Designing a minibinder for a bacterial toxin 28 domain

The binder covers a mostly helical surface on its target, a bacterial toxin 28 domain-containing protein from Bacillota. Leucine and isoleucine side chains lie there among polar and charged groups, offering both nonpolar packing and hydrogen bonds.

The target sequence, which may be one domain of the protein: MNALENTINDHLTDGDFSGTLRDLQGDPVPNGRGGYFDHLGEMQDSYKSLRKIKKALEGSLKNPNLSDVDRALLQEGLNKANSYINKIEELFDPYGGIN

The starting minibinder, 83 residues long: GIKTYRFLFSEEDLKIAIILSKIFRDSPVLAKLSAKQLLESIKKSEDPAVIFLYASRLARISKNAKKSIDGNTLIVIADEDDD

Co-folded model of the target and the binder:
Amino acid sequence: MNALENTINDHLTDGDFSGTLRDLQGDPVPNGRGGYFDHLGEMQDSYKSLRKIKKALEGSLKNPNLSDVDRALLQEGLNKANSYINKIEELFDPYGGIN
Amino acid sequence: GIKTYRFLFSEEDLKIAIILSKIFRDSPVLAKLSAKQLLESIKKSEDPAVIFLYASRLARISKNAKKSIDGNTLIVIADEDDD
Repeated sequence: MNALENTINDHLTDGDFSGTLRDLQGDPVPNGRGGYFDHLGEMQDSYKSLRKIKKALEGSLKNPNLSDVDRALLQEGLNKANSYINKIEELFDPYGGIN
Repeated sequence: GIKTYRFLFSEEDLKIAIILSKIFRDSPVLAKLSAKQLLESIKKSEDPAVIFLYASRLARISKNAKKSIDGNTLIVIADEDDD
């Protein structure tokens, strides 16, 4: 299974954010199999993907020949990516920030 | 009639397009477009990510349309006469 088939919706739910907060606090969520979910690691990967997507969308939006519909769609995507990036950065700020 | 459209993506562009398609499952911009408008947008667009998004939406809403990926090539099968 290709890891790129995972979606941001699969990794950016309220549960993913709360699980990441628990990891940051040293109280990870048990996985029911003698270990713990790695919400923190998954959130860090999602953040990297979102930053890459943001740069790609910003680049695409520089094209002056985009149709109105193409521009609206790309802007919607950029707004969504920025919203998630901001939410992740806010989550990590009390714990030294994210990179 | 039924036509086949092929779009070659760089590996990076395909990865980005797949991730973006999941973000846009409930996009109000995409929801306004008819099957005919989606196909015209696929044919006219210059941006690989939006082509992928339009193709994904078209395949979901039209029984006469299909989307598949062969290597790094997006393949869109659609009926140009479908309203």

All the structures and changes in binding described here come from prediction, not measurement. Each candidate is made from the current lead, the best design so far, and compared with it. Residues belong to the binder unless identified as the target's.

The first candidate, S27E, is predicted to bind more weakly than the starting design. S27 sits in a loop and hydrogen bonds to target E76. The variant cannot be placed reliably on the target, but glutamate would plausibly replace that bond with repulsion between like charges.

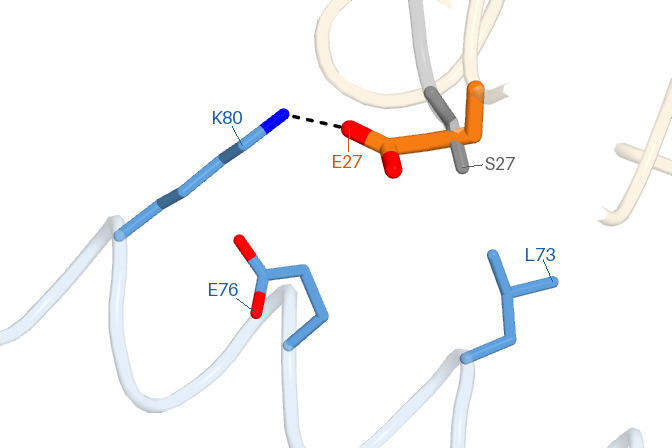
S27E beside target L73, E76 and K80, with the old side chain in gray, the new one in orange and target residues in blue. The close-ups each come from a single predicted structure, whose polar contacts are dashed; the text follows the consensus of the predictions, so the two can differ.

K15D+V50M also weakens predicted binding. K15, in helix 1, has no lasting contact with the target, while V50, in helix 4, rests against target D70, L73 and L74. Methionine may be too long for that space, though this pair gives no dependable model and cannot separate the two effects.

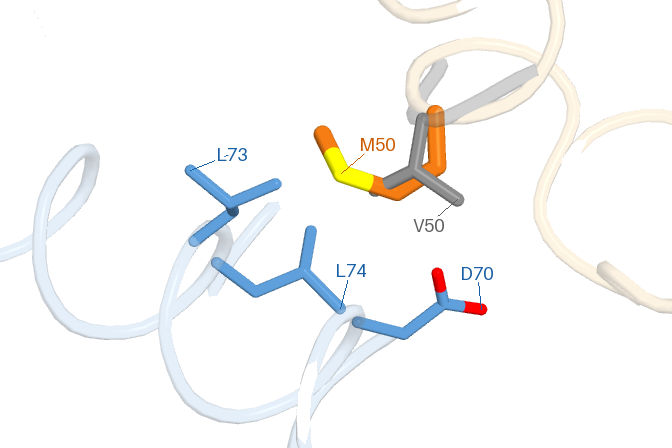
V50M with target D70, L73 and L74.

With I19Y+L20I, the design is expected to bind more weakly. Both positions are in helix 1, where I19 meets target I8 and I53, and L20 meets target I53 and L57. The new arrangement is uncertain. Burying a hydroxyl or moving a side-chain branch could each disturb this nonpolar fit.

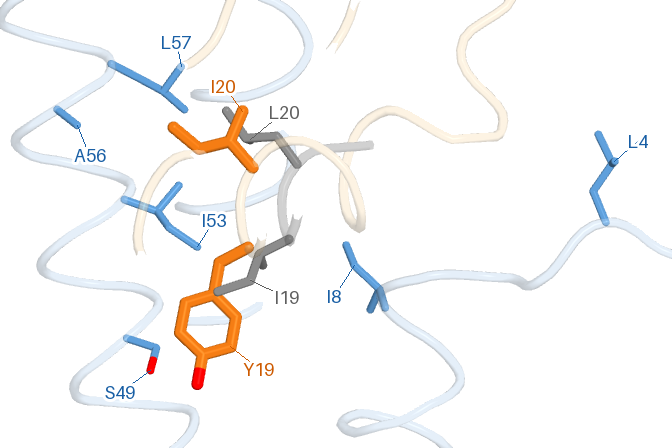
I19Y+L20I among target L4, I8, S49, I53, A56 and L57.

Weaker binding is predicted for L33F. The loop residue L33 only grazes target V69. A rigid ring may be hard to accommodate here, but the variant has no reliable placement, and so faint a contact does not explain the loss.

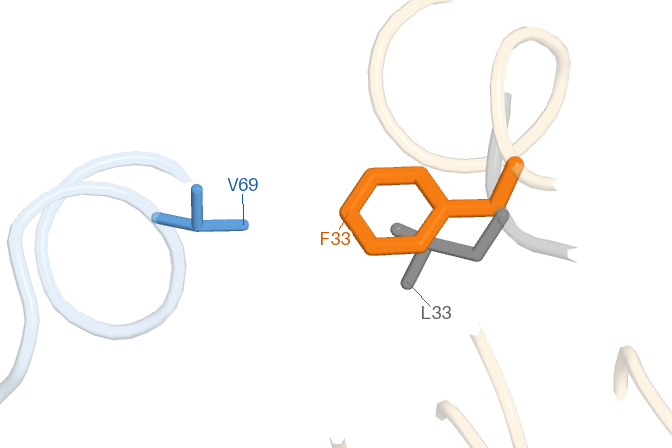
L33F near target V69.

S27K is predicted to bind more weakly. Lysine might seem a natural partner for target E76, the hydrogen-bond partner of S27, yet no trustworthy complex emerges. Since both charges lose here, the short reach of serine probably matters more than charge pairing.

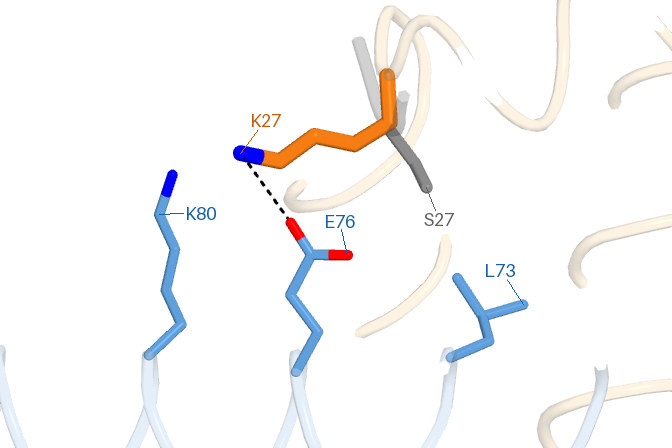
S27K with target L73, E76 and K80.

The pair S27K+D47Y likewise lowers predicted affinity. It replaces loop residues that hydrogen bond to target E76 and S60, respectively, and leaves the binder's position unresolved. S27K is unfavorable alone, so the effect of tyrosine remains unknown.

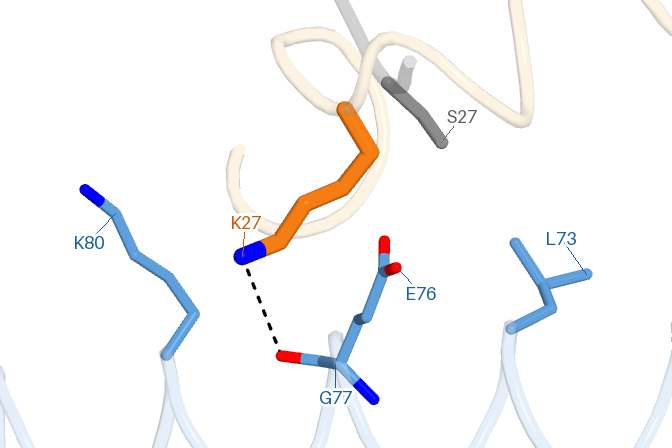
S27K alongside target L73, E76, G77 and K80.

On its own, V50M is computed to bind more weakly, so methionine is harmful even without K15D. Its contacts cannot be assigned with confidence, but crowding is a reasonable inference, given that the compact valine already touches target D70, L73 and L74.

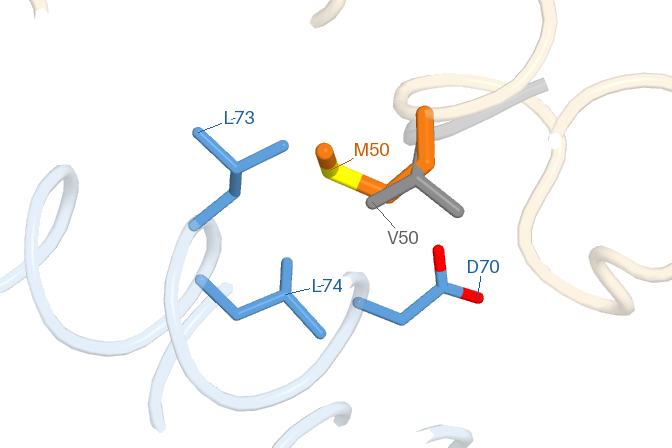
V50M beside target D70, L73 and L74.

For I23Q, the prediction is weaker binding. I23, in helix 1, lies against target K80 and hydrogen bonds to it through the backbone. Glutamine could keep a backbone bond in principle, so lost nonpolar packing is the likelier cause, although there is no firm model to check.

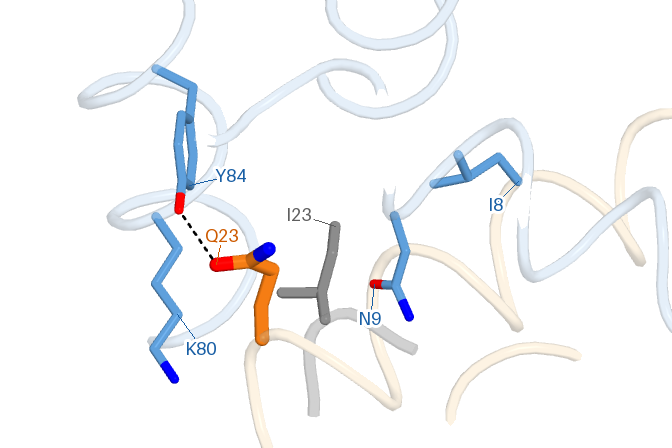
I23Q with target I8, N9, K80 and Y84.

I19F is predicted to bind much more tightly. Where isoleucine touches target I8 and I53, phenylalanine reaches target L50, I53, G77, K80, A81 and Y84. The ring appears to fill a largely nonpolar space between helices, without the hydroxyl of the tyrosine tried earlier alongside L20I. The binder also shifts: I16 takes over contact with target L57 from L20, K22 reaches target N9, and S27 loses its bond to target E76. The gain may therefore reflect this resettling as well as the ring itself. This candidate becomes the current lead.

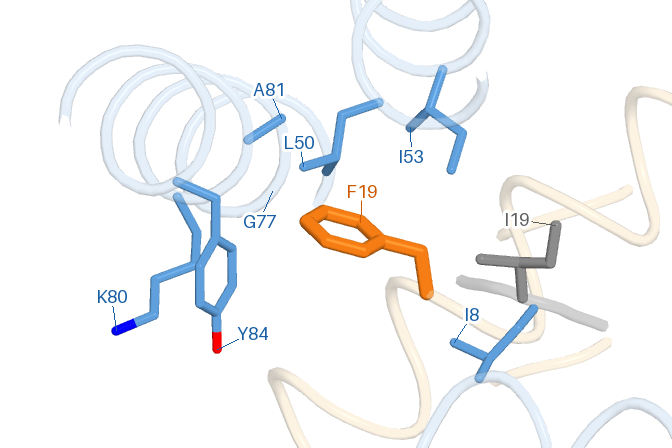
I19F among target I8, L50, I53, G77, K80, A81 and Y84.

Y54N makes predicted binding much weaker than that of the new lead. From helix 4, tyrosine hydrogen bonds to target D70 and leans on target L73. The shorter asparagine loses the bond and scarcely reaches the leucine. The binder moves, altering contacts as far away as helix 1, which suggests that tyrosine helps hold its orientation.

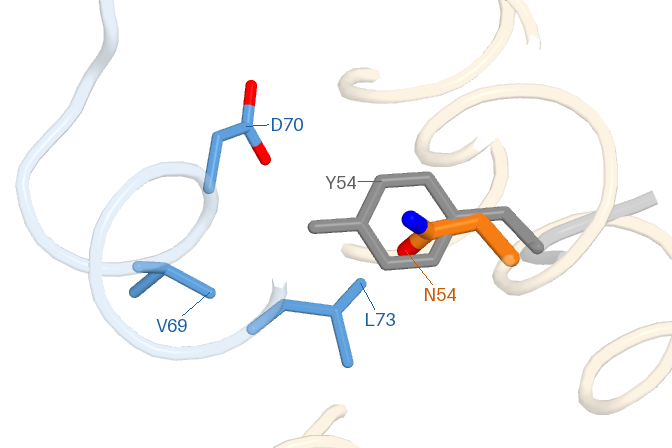
Y54N with target V69, D70 and L73.

D47G is expected to bind more weakly. In the lead, this loop aspartate hydrogen bonds to target S60 and sits against target L74. Glycine does neither and merely brushes target L66 and D70. Those losses, perhaps with a more flexible loop, could account for the result.

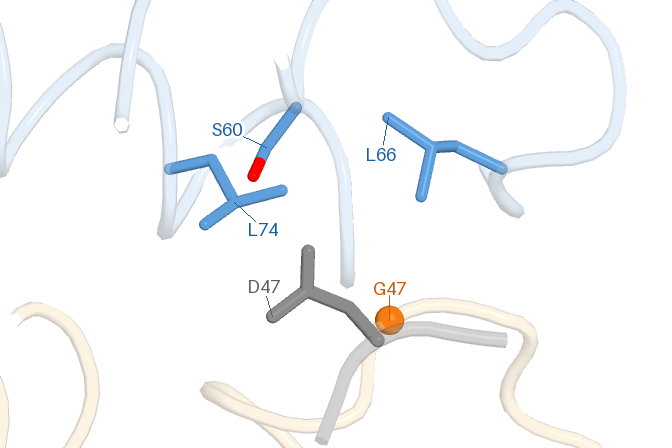
D47G near target S60, L66 and L74.

Tighter binding is predicted for S41R. Serine, in helix 3, makes no consistent contact, whereas arginine extends to target V69. Valine has no charge to pair with, so the benefit probably comes from packing along arginine's long side chain. The current lead now carries I19F+S41R.

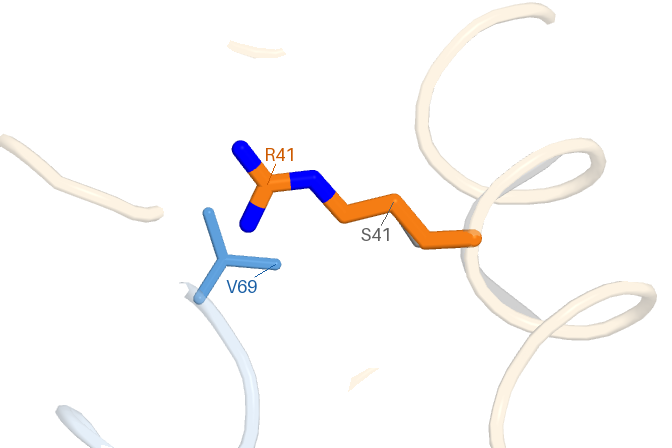
S41R beside target V69.

With I16N+K22M, the design is predicted to bind much more weakly. In helix 1, I16 covers target A56 and L57, while asparagine touches target I53 instead. K22 hydrogen bonds to the backbone of target E5, a bond that methionine gives up as it settles against target I8, H11 and L12. The binder shifts, and F19 leaves target L50. Either a polar group on a nonpolar patch or the missing bond could be responsible.

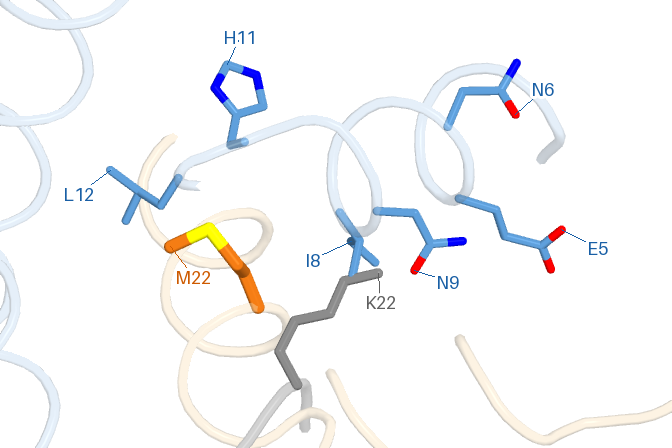
K22M with target E5, N6, I8, N9, H11 and L12.

R41S+D47N reduces predicted affinity. Returning to serine removes the contact with target V69, while N47 keeps aspartate's bond to target S60 and its packing with target L74. Undoing the favorable arginine may be explanation enough, so this says little about the need for a charge at position 47.

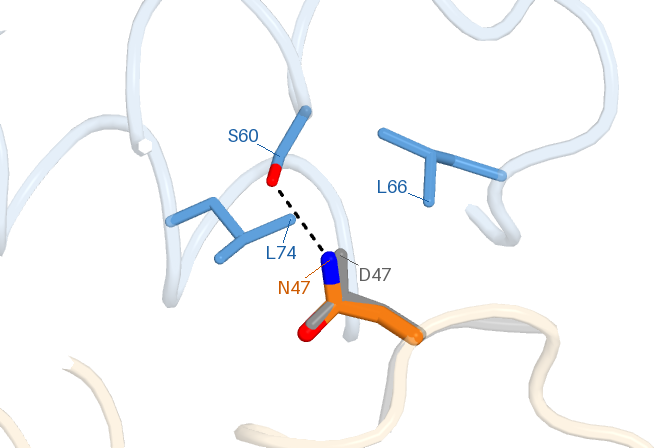
D47N beside target S60, L66 and L74.

For L14D, much weaker binding is computed. L14, in helix 1, only skims target L4, and aspartate finds no stable partner, so the local contacts do not explain so large a loss. The binder does move, taking I16 off target A56 and L57. Aspartate is poorly suited to the middle of a helix and may disturb the binder's own structure.

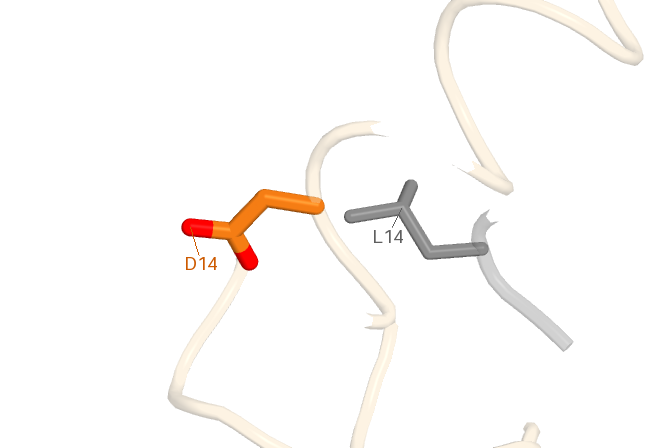
L14D, with the old binder overlaid on the new pose and no target residue near enough to draw.

F24M+V50A is predicted to bind more tightly. In helix 1, methionine keeps phenylalanine's contacts with target L73 and E76 and adds target G77 and K80. In helix 4, alanine stays against target D70 but lets go of target L74. The binder shifts, bringing I16 to target K52 and I53, and F19 to target S46. A flexible chain at 24 and a smaller one at 50 may let the surfaces seat better, in keeping with the loss from V50M, but neither can be credited alone. Both join the current lead.

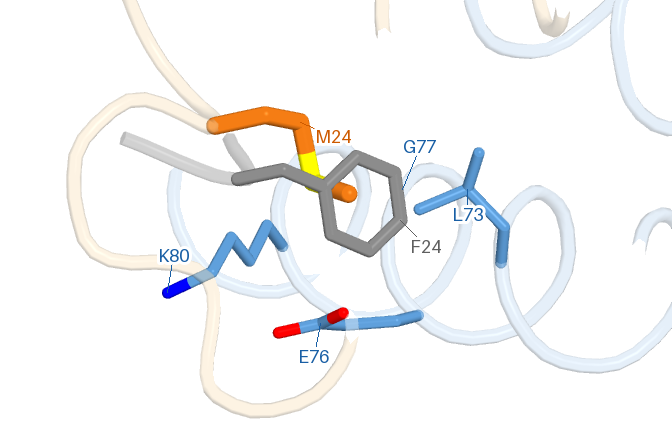
F24M with target L73, E76, G77 and K80, the old binder overlaid on the new pose.

F19Q+A59T leaves predicted binding about the same. F19 contacts target H11, L12, S46, S49, L50 and I53, whereas glutamine touches target I8. Position 59, in helix 4, has no persistent contact before or after. I23 gains packing with target K80, but the contacts do not explain why losing the ring costs so little. Phenylalanine may be less important in this background, or threonine may compensate indirectly. The lead is unchanged.

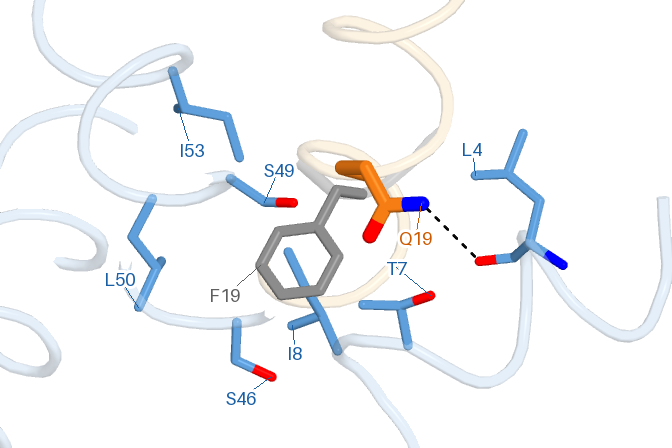
F19Q among target L4, T7, I8, S46, S49, L50 and I53.

S45K+Y54N is expected to bind more weakly. The loop residue S45 hydrogen bonds to target D70, and lysine makes no lasting contact in its place. Here N54 keeps a bond to target D70 but lacks tyrosine's packing with target L73. That packing fades in both candidates containing Y54N, suggesting that the ring matters, though S45K may share the blame.

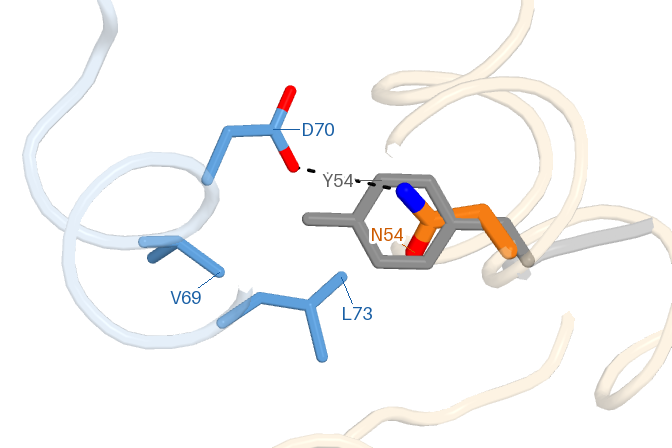
Y54N beside target V69, D70 and L73.

The best design of the series carries I19F+F24M+S41R+V50A. It is predicted to bind much more tightly than the start, and its interface is modelled with confidence.

Its sequence: GIKTYRFLFSEEDLKIAIFLSKIMRDSPVLAKLSAKQLLERIKKSEDPAAIFLYASRLARISKNAKKSIDGNTLIVIADEDDD

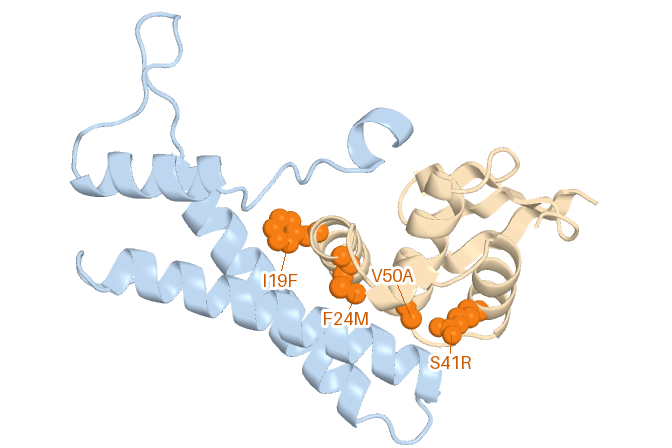
The final complex, with the target in pale blue, the binder in pale orange and side chains that differ from the start as orange spheres.

Against this target, the predictions favor a largely nonpolar face on helix 1. I16, F19 and L20 gather around target I53, I23 meets target A81 and Y84, and M24 lies between target L73 and K80. Phenylalanine at 19 gives the largest predicted gain, although glutamine paired with A59T does about as well in the final background. Methionine at 24 is favored together with a small alanine at 50, and a long arginine at 41 extends the interface to target V69.

Around that face, the predictions favor short polar side chains, with S27 bonding to target E76, S45 to target D70 and D47 to target S60, along with a tyrosine at 54 that engages both target D70 and L73. They disfavor long charged residues at 27, extra bulk at 33 or 50, glutamine at 23, glycine at 47, asparagine at 54 and aspartate at 14, even though that last position hardly meets the target.